# Mutating a minibinder against bis(5'-nucleosyl)-tetraphosphatase

The target was the asymmetrical bis(5'-nucleosyl)-tetraphosphatase of Candidatus Dependentiae.

Target sequence: MKKEFSAGVIVYKLNEKNERMYLLLLYPRGYWDFAKGKLENQESNIEAAIRELKEETNLEANIDINFEYNLEYFFKDYKGQMVHKHVIFFTGQAISQDVVLSQEHLNFQWANFQDSLKQLTFENAKSALTKAEEFLKTS

Starting minibinder: NSVYPDEGGSGLYIEFKEPPSKELKERLIRALEELEEREIDFPIDAEAFNPEELERLVERLEEIIAAN

Here is the predicted structure of the unmutated complex.
């Protein structure tokens, strides 16, 4: 079975009322998820996550080094191959808030915690967000 | 076509509502590898599984393997 490794950032900002807002991306297949992508060229997980955030959204973030969330799932790709996917998520505060999407994404949304839970498509992404919110509340 | 993550095609997506035991996850992996290697077709809806649901899924996959 093919193994696949990606890293991403659950990026947040504070709005004018000091409420935490999370960035969600709409993928071409019609699902909402966080910025993430495959590891390249012997990068560390955090290097890949930062690179993918910049490539997909033009954002940079201050990463919270004490938060990591690991998840896994299984899917069949377009060639009919089984893939065991591993993702590590970091969380971080956006330095810039001007999103410029790459052509890989159809849309984006800044949303608070509850609205992000409703919008996210997959249970593992909702779990990652829940853990990030818990971490950020106690930091 | 499937609307599941990444470069997903049609048919299969499995995620966990709660982490399974190491043993149950290893059974799932073995079953999926066997089905792929032997090119055994199997019907499965894409969904998130709690450990009880995942156990039932794995048992069904093992039965399909045994029947082929």
């Amino acid at each position: 079975m093919k193994k696949e490794f990606s890293a991403g950032v659950i990026v947040y900002k504070l709005n004018e009322k000091n409420e935490r807002m999370y960035l969600l991306l709409l993928y071409p297949r019609g699902y909402w998820d966080f910025a993430k992508g495959k590891l390249e060229n012997q990068e560390s997980n955090i290097e890949a996550a930062i690179r993918e955030l910049k490539e997909e959204t033009n954002l940079e973030a201050n990463i919270d080094i004490n938060f990591e969330y690991n998840l896994e799932y299984f899917f069949k790709d377009y060639k009919g191959q089984m893939v065991h996917k591993h993702v590590i998520f970091f969380t971080g505060q956006a330095i810039s808030q001007d999103v410029v999407l790459s052509q890989e994404h159809l849309n984006f949304q800044w949303a608070n915690f509850q609205d992000s839970l409703k919008q996210l498509t997959f249970e593992n992404a909702k779990s990652a967000l829940t853990k990030a919110e818990e971490f950020l509340k106690t930091s | 076509n499937s609307v599941y993550p990444d470069e997903g095609g049609s048919g299969l997506y499995i995620e966990f509502k709660e982490p399974p035991s190491k043993e149950l996850k290893e059974r799932l992996i073995r079953a999926l590898e066997e089905l792929e290697e032997r090119e055994i077709d199997f019907p499965i809806d894409a969904e998130a599984f709690n450990p009880e649901e995942l156990e039932r899924l794995v048992e069904r996959l093992e039965e399909i393997i045994a029947a082929n």

Every structure and binding effect described here came from computation, not from experiment.

## D6I + E15N

Our first variant, D6I + E15N, underperformed the starting design in silico. The binder's loop residue D6 had formed salt bridges with target K36 and K85 and a hydrogen bond with target Y73. Uncharged isoleucine contacted only target Y31. On the binder's first strand, E15 had hydrogen-bonded to the backbone of target E123 and N124, whereas the shorter asparagine merely touched target Y73. Either loss could have been responsible, and the start remained the working design.

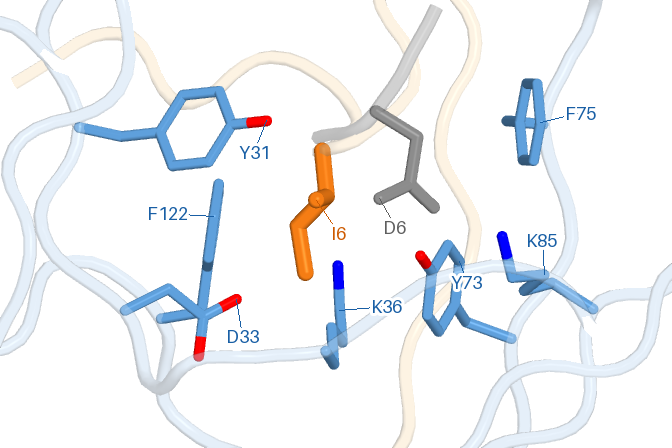
D6I near target Y31, K36, Y73 and K85, with the old side chain gray, the new one orange and target residues blue. In every panel, a dashed line is a polar contact in that particular model; only those that persist from model to model count as bonds in the text.

## G8E + L32Y

With G8E + L32Y, computed binding went down sharply. In the loop, glutamate traded glycine's backbone hydrogen bond to target R29 for one to target Y78. On the first helix, tyrosine met the same target residues as leucine: M1, F74 and M82. However, binder I14 lost its packing against target F74, so the larger ring may have crowded this greasy patch. Neither mutation was kept.

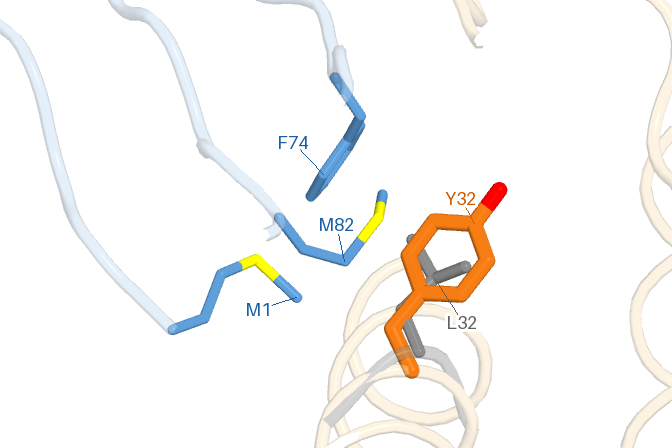
L32Y beside target M1, F74 and M82.

## S10G + P19E

S10G + P19E was predicted to be beneficial. The binder's S10 had only grazed target K76, but glycine made a backbone-to-backbone hydrogen bond with it, perhaps because a more flexible loop could settle against the target strand. P19 had made no lasting contact, and its replacement sat near the like-charged target E72, which hardly explained a gain. The mutations were never separated, and both entered the working design.

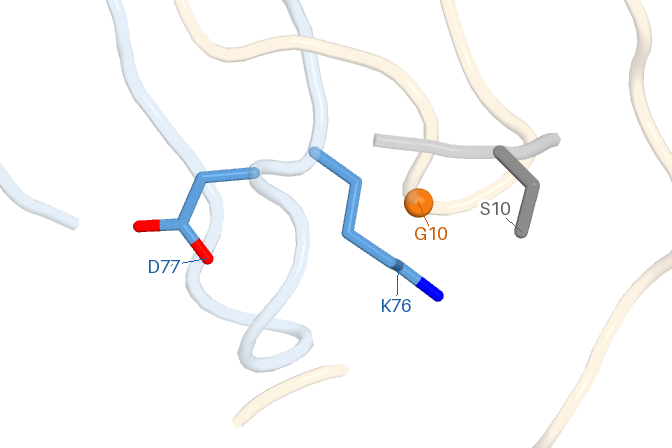
S10G next to target K76 and D77.

## L12H + E36W

The modelled interaction got much weaker with L12H + E36W. On the binder's strand, histidine preserved the backbone pairing with target K76 but gave up leucine's hydrophobic contacts with target F75 and M82. On the helix, E36 had rested against target M82 and hydrogen-bonded to its backbone, while tryptophan lay against target G80 and Q81 instead. Both positions thus let go of M82, a plausible cause of the drop. We kept the working design.

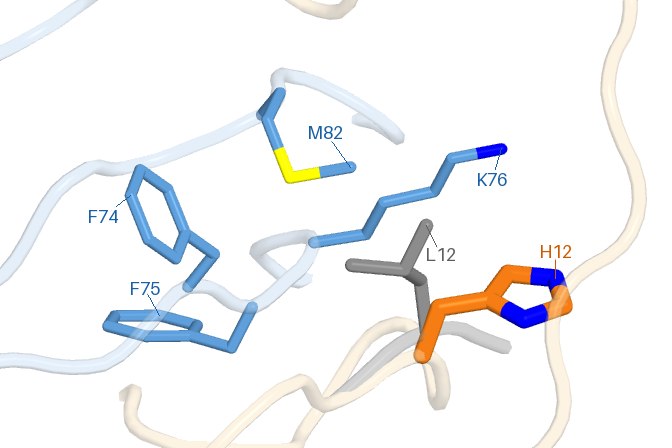
L12H with target F74, F75, K76 and M82.

## G8L + E15N

G8L + E15N greatly reduced predicted binding. Leucine found no stable partner, and the loop's backbone bond from this position to target R29 disappeared. Asparagine again failed to reproduce the binder glutamate's hydrogen bonds to target E123 and N124. The whole binder shifted, and its P5 came away from target Y73 and F122. The variant was set aside.

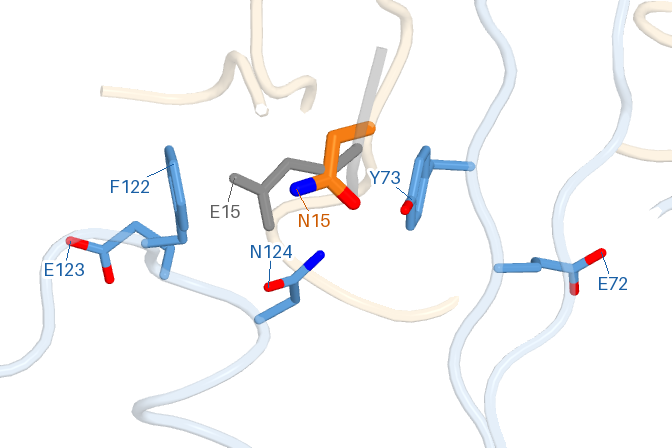
E15N among target Y73, F122, E123 and N124.

## G8Q + F16V + E33I

This triple variant, G8Q + F16V + E33I, underperformed badly in silico. Glutamine leaned against target R29 without glycine's backbone bond. On the binder's strand, F16 had covered target E72 and F74, but the smaller valine scarcely reached E72 and left F74. Isoleucine kept the helix's contact with target M1. The binder shifted again, loosening its V3 and P5. Losing the aromatic ring may have contributed, and none of the three was retained.

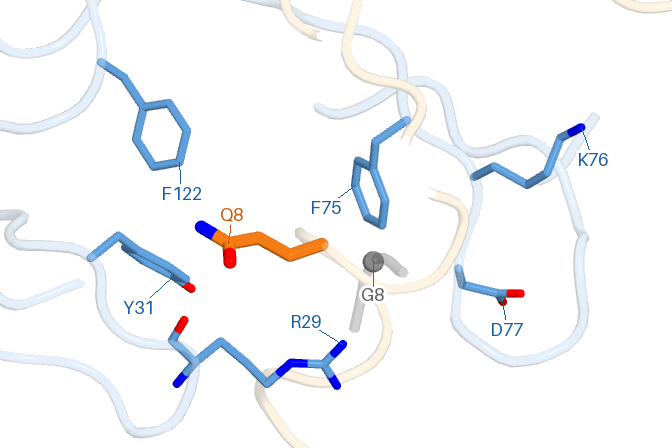
G8Q near target R29, Y31 and F75.

## Y13H + L28F + E33L

Y13H + L28F + E33L was predicted to be strongly deleterious. On the binder's strand, histidine still touched target Y73 and F122 but lacked tyrosine's hydrogen bond to target N124. The helix mutations preserved their partners, with phenylalanine against target F74 and leucine against target M1. Farther away, binder V3 and P5 lost packing contacts. These changes singled out no culprit, and the working design stood.

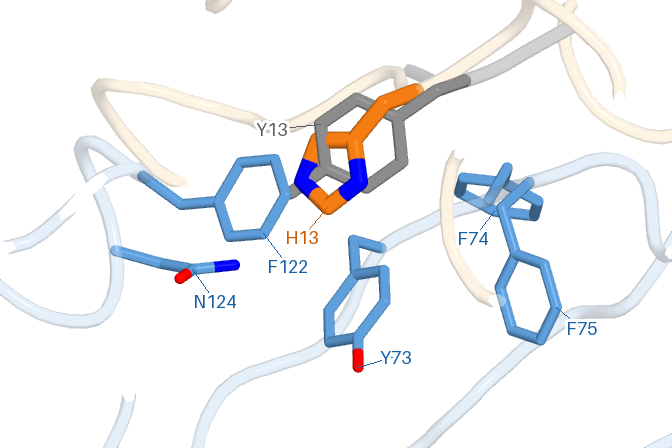
Y13H with target Y73, F122 and N124.

## G8V + I64A

For G8V + I64A, computed binding went up. Valine kept the loop's backbone bond to target R29, added one to target Y78, and set its side chain against target F75. The nearby loop rearranged: binder P5 and D6 gained hydrogen bonds to target R29 while leaving target Y73. Position 64, on the binder's second helix, had no persistent target contact before or after. A compact, branched side chain probably suited the loop, although an indirect effect of alanine could not be excluded. Both mutations were carried forward.

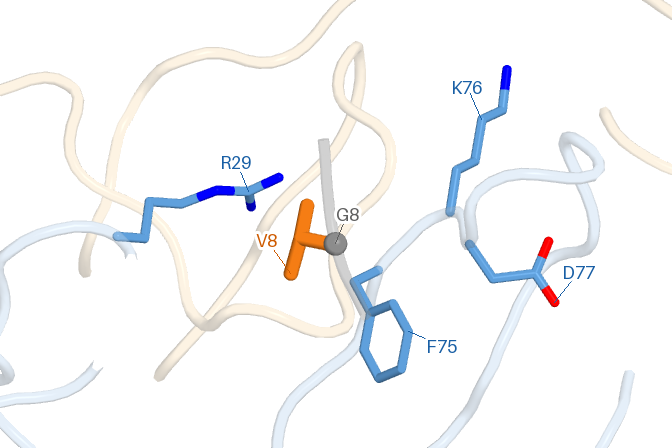
G8V beside target R29, F75, K76 and D77.

## Y4W + D6E + V8G

Predicted binding was essentially unchanged by Y4W + D6E + V8G, all in the binder's loop. Tryptophan, like tyrosine, only brushed target R29, Y31 and F122. Glutamate kept aspartate's charge and the backbone bond to target Y31, but lost the bonds to target R29 and Y78. Glycine surrendered valine's firm contacts. Meanwhile, binder G10 regained its pairing with target K76 as G9 lost its own. The contacts did not explain why so many losses mattered so little. The working design stayed as it was.

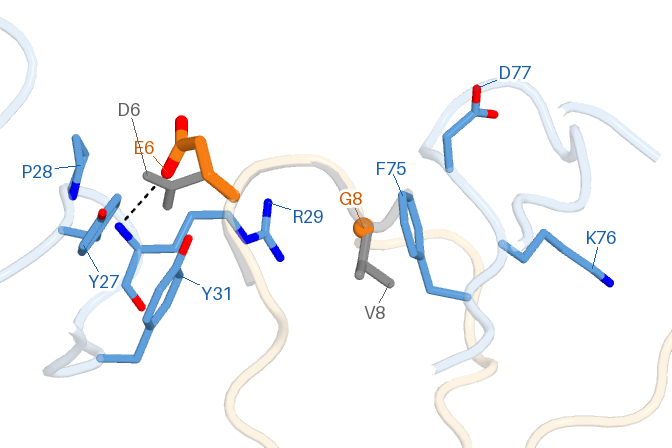
D6E and V8G near target R29, Y31, F75 and K76.

## V8I + Y13V

V8I + Y13V made the modelled interaction far weaker. Isoleucine spread across target Y31, F75 and F122, but the binder's loop lost backbone bonds to target Y78 from positions 6 and 8. On the strand, valine touched target F122 and abandoned target Y73, against which the tyrosine ring had lain. Extra hydrophobic contact in the loop apparently could not offset these losses, and we dropped the variant.

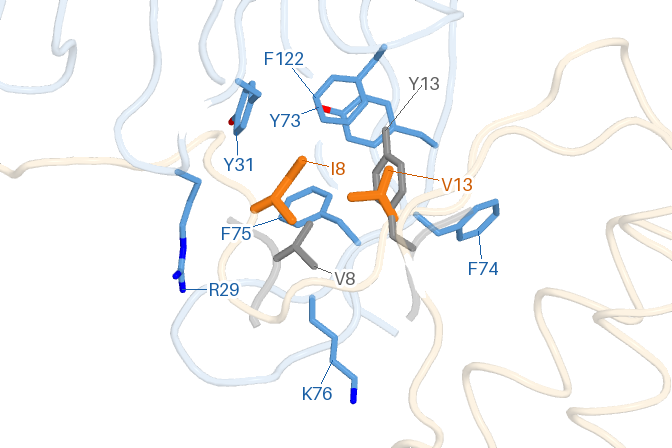
V8I and Y13V among target R29, Y31, Y73, F75 and F122.

## Y4W + A46P + E62R

Y4W + A46P + E62R outperformed the working design in silico. This time tryptophan settled against target R29, where tyrosine had made only glancing contact, and a broad aromatic ring is a natural partner for arginine. Binder V3, P5 and D6 also gained packing, against target T121, Y31 and R29 respectively. Proline, in another binder loop, just skimmed target F122, and position 62 on the second helix stayed out of contact. Since Y4W had also appeared in a neutral variant, it could not take sole credit. All three joined the working design.

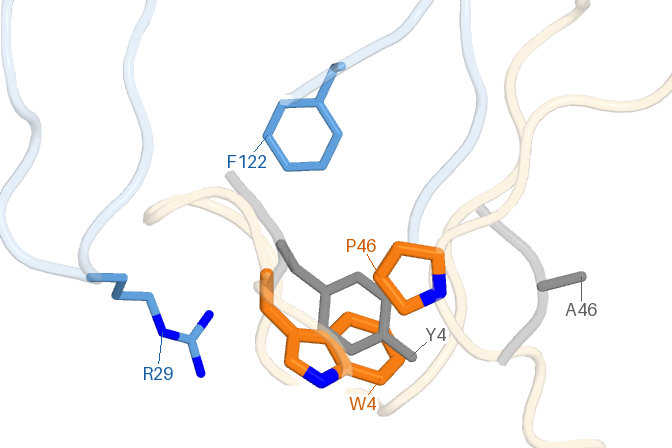
Y4W and A46P with target R29 and F122.

## K25L + I29S

The helix pair K25L + I29S was predicted to be about neutral. Leucine gave up the binder lysine's salt bridge with target E72 and moved against target F74. Serine, though smaller and more polar than isoleucine, still touched that ring, and binder E33 gained a hydrogen bond to the backbone of target M1. The new leucine may have compensated for what was removed. Neither mutation was adopted.

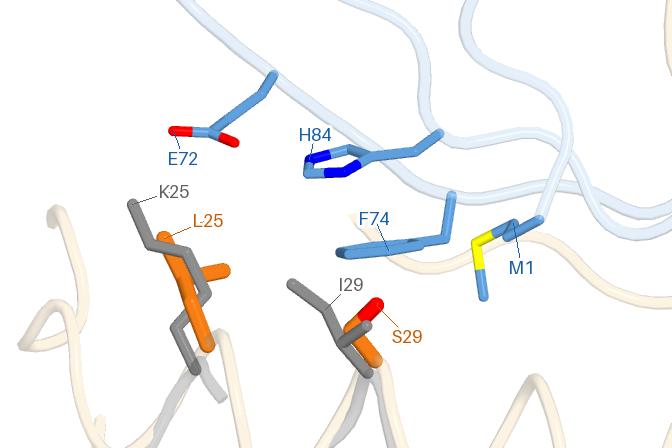
K25L and I29S near target M1, E72 and F74.

## E7Y + F16Q + L32I

E7Y + F16Q + L32I underperformed by a wide margin in silico. The variant could not be placed reliably on the target, so its new contacts were unknown. In the working design, the loop's E7 had formed a salt bridge with target K85 and a hydrogen bond with target Y73, while binder F16 and L32 both met target F74. Removing that charge while disturbing the hydrophobic patch may have been too much. The working design was retained.

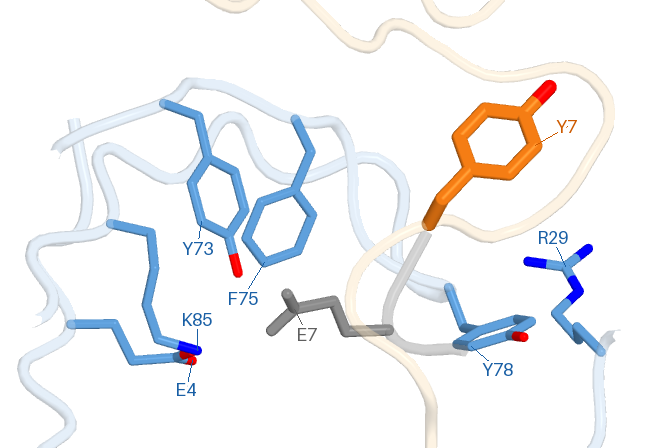
E7Y near target Y73, F75 and K85, with the variant overlaid on the earlier design's position.

## W4F + F16H + L28E

Computed binding fell steeply with W4F + F16H + L28E, and again no trustworthy arrangement of the complex emerged. Phenylalanine shrank the binder ring that had rested on target R29. Binder F16 and L28 had both bordered target F74, and making one polar and the other charged would be expected to suit that aromatic surface poorly. It might also have disturbed the binder's own fold. We left these mutations behind.

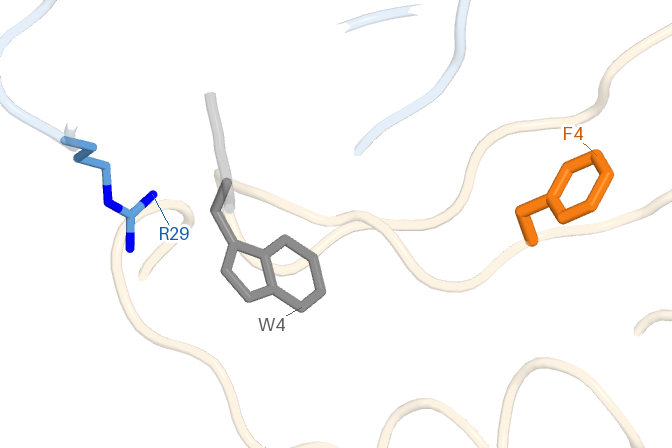
W4F beside target R29, with the variant superimposed on the earlier design's position.

## P5A + V8P

With P5A + V8P, predicted binding was reduced. The binder's P5 had lain against target Y31 and F122 and made a backbone bond to target R29, whereas alanine only grazed target E4. Proline at position 8 touched target Y31 and F75 but lost valine's backbone bonds to target R29 and Y78. Proline has no backbone NH and restricts chain shape, so moving it along the loop probably altered the fit. The variant was not taken forward.

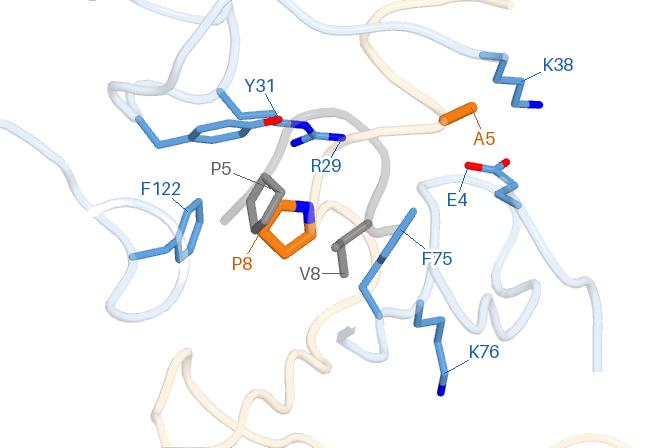
P5A and V8P among target E4, R29, Y31, F75 and F122.

## D6W + E36S

D6W + E36S was predicted to be highly deleterious. The binder's D6 had nestled among target Y27, P28, R29 and Y31, hydrogen-bonding to R29, Y31 and Y78. Bulky tryptophan kept only packing against Y31, and binder P5 and V8 lost backbone bonds too. On the helix, serine seemed too short to hold target M82 as glutamate had. The working design did not change.

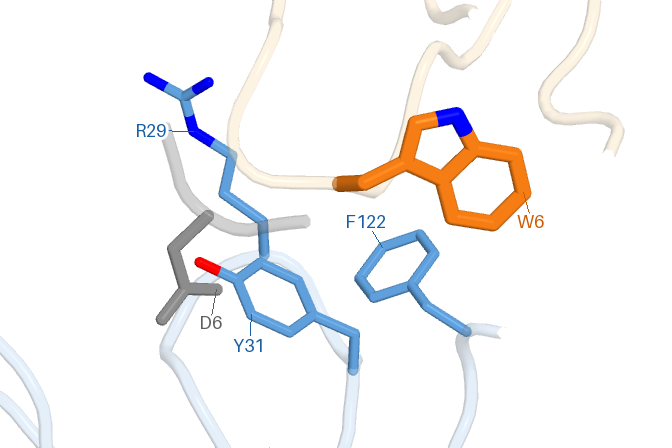
D6W near target R29, Y31 and F122, with the old binder overlaid on the new position.

## Y4W + G8V + S10G + P19E + A46P + E62R + I64A

The best design overall combined these seven mutations. It far outperformed the start in silico, and its interface was modelled with confidence.

Final minibinder: NSVWPDEVGGGLYIEFKEEPSKELKERLIRALEELEEREIDFPIDPEAFNPEELERLVERLREAIAAN

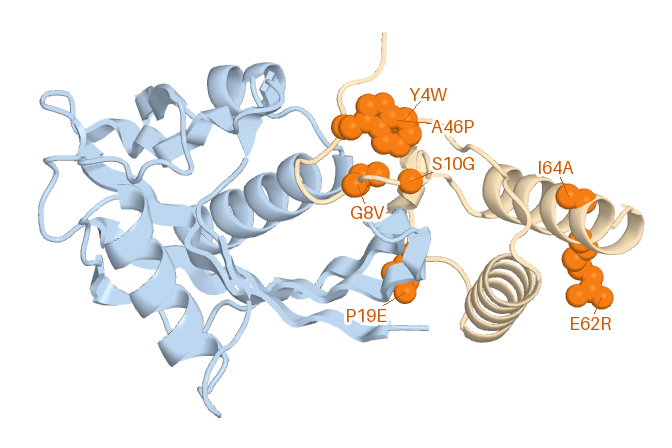
The final complex, with the target pale blue, the binder pale orange and side chains that differ from the start as orange spheres.

So what did this target want? With mutations always tested together, the lessons were inferences. The predictions favored a binder loop that lay closely along target R29, Y31 and Y78, with tryptophan at position 4, proline at 5 and an acidic residue at 6. They favored glutamate at 7, toward target K85, and glycine at 10, pairing with the target's backbone. Position 8 did best with valine or glycine, while every variant with glutamate, leucine, glutamine, isoleucine or proline there lost predicted binding.

On the binder's strand, the predictions favored leucine at 12 against target F75 and M82, backbone pairing from I14, tyrosine at 13, phenylalanine at 16, and glutamate at 15 to reach target E123 and N124. On the helix, they favored leucines at 28 and 32 beside target F74 and glutamate at 36 for target M82, while positions 25 and 29 tolerated a joint change. The things to avoid, by these predictions, were hydrophobic replacements for binder D6, shortening E15, and smaller or more polar substitutes for the strand's aromatic rings.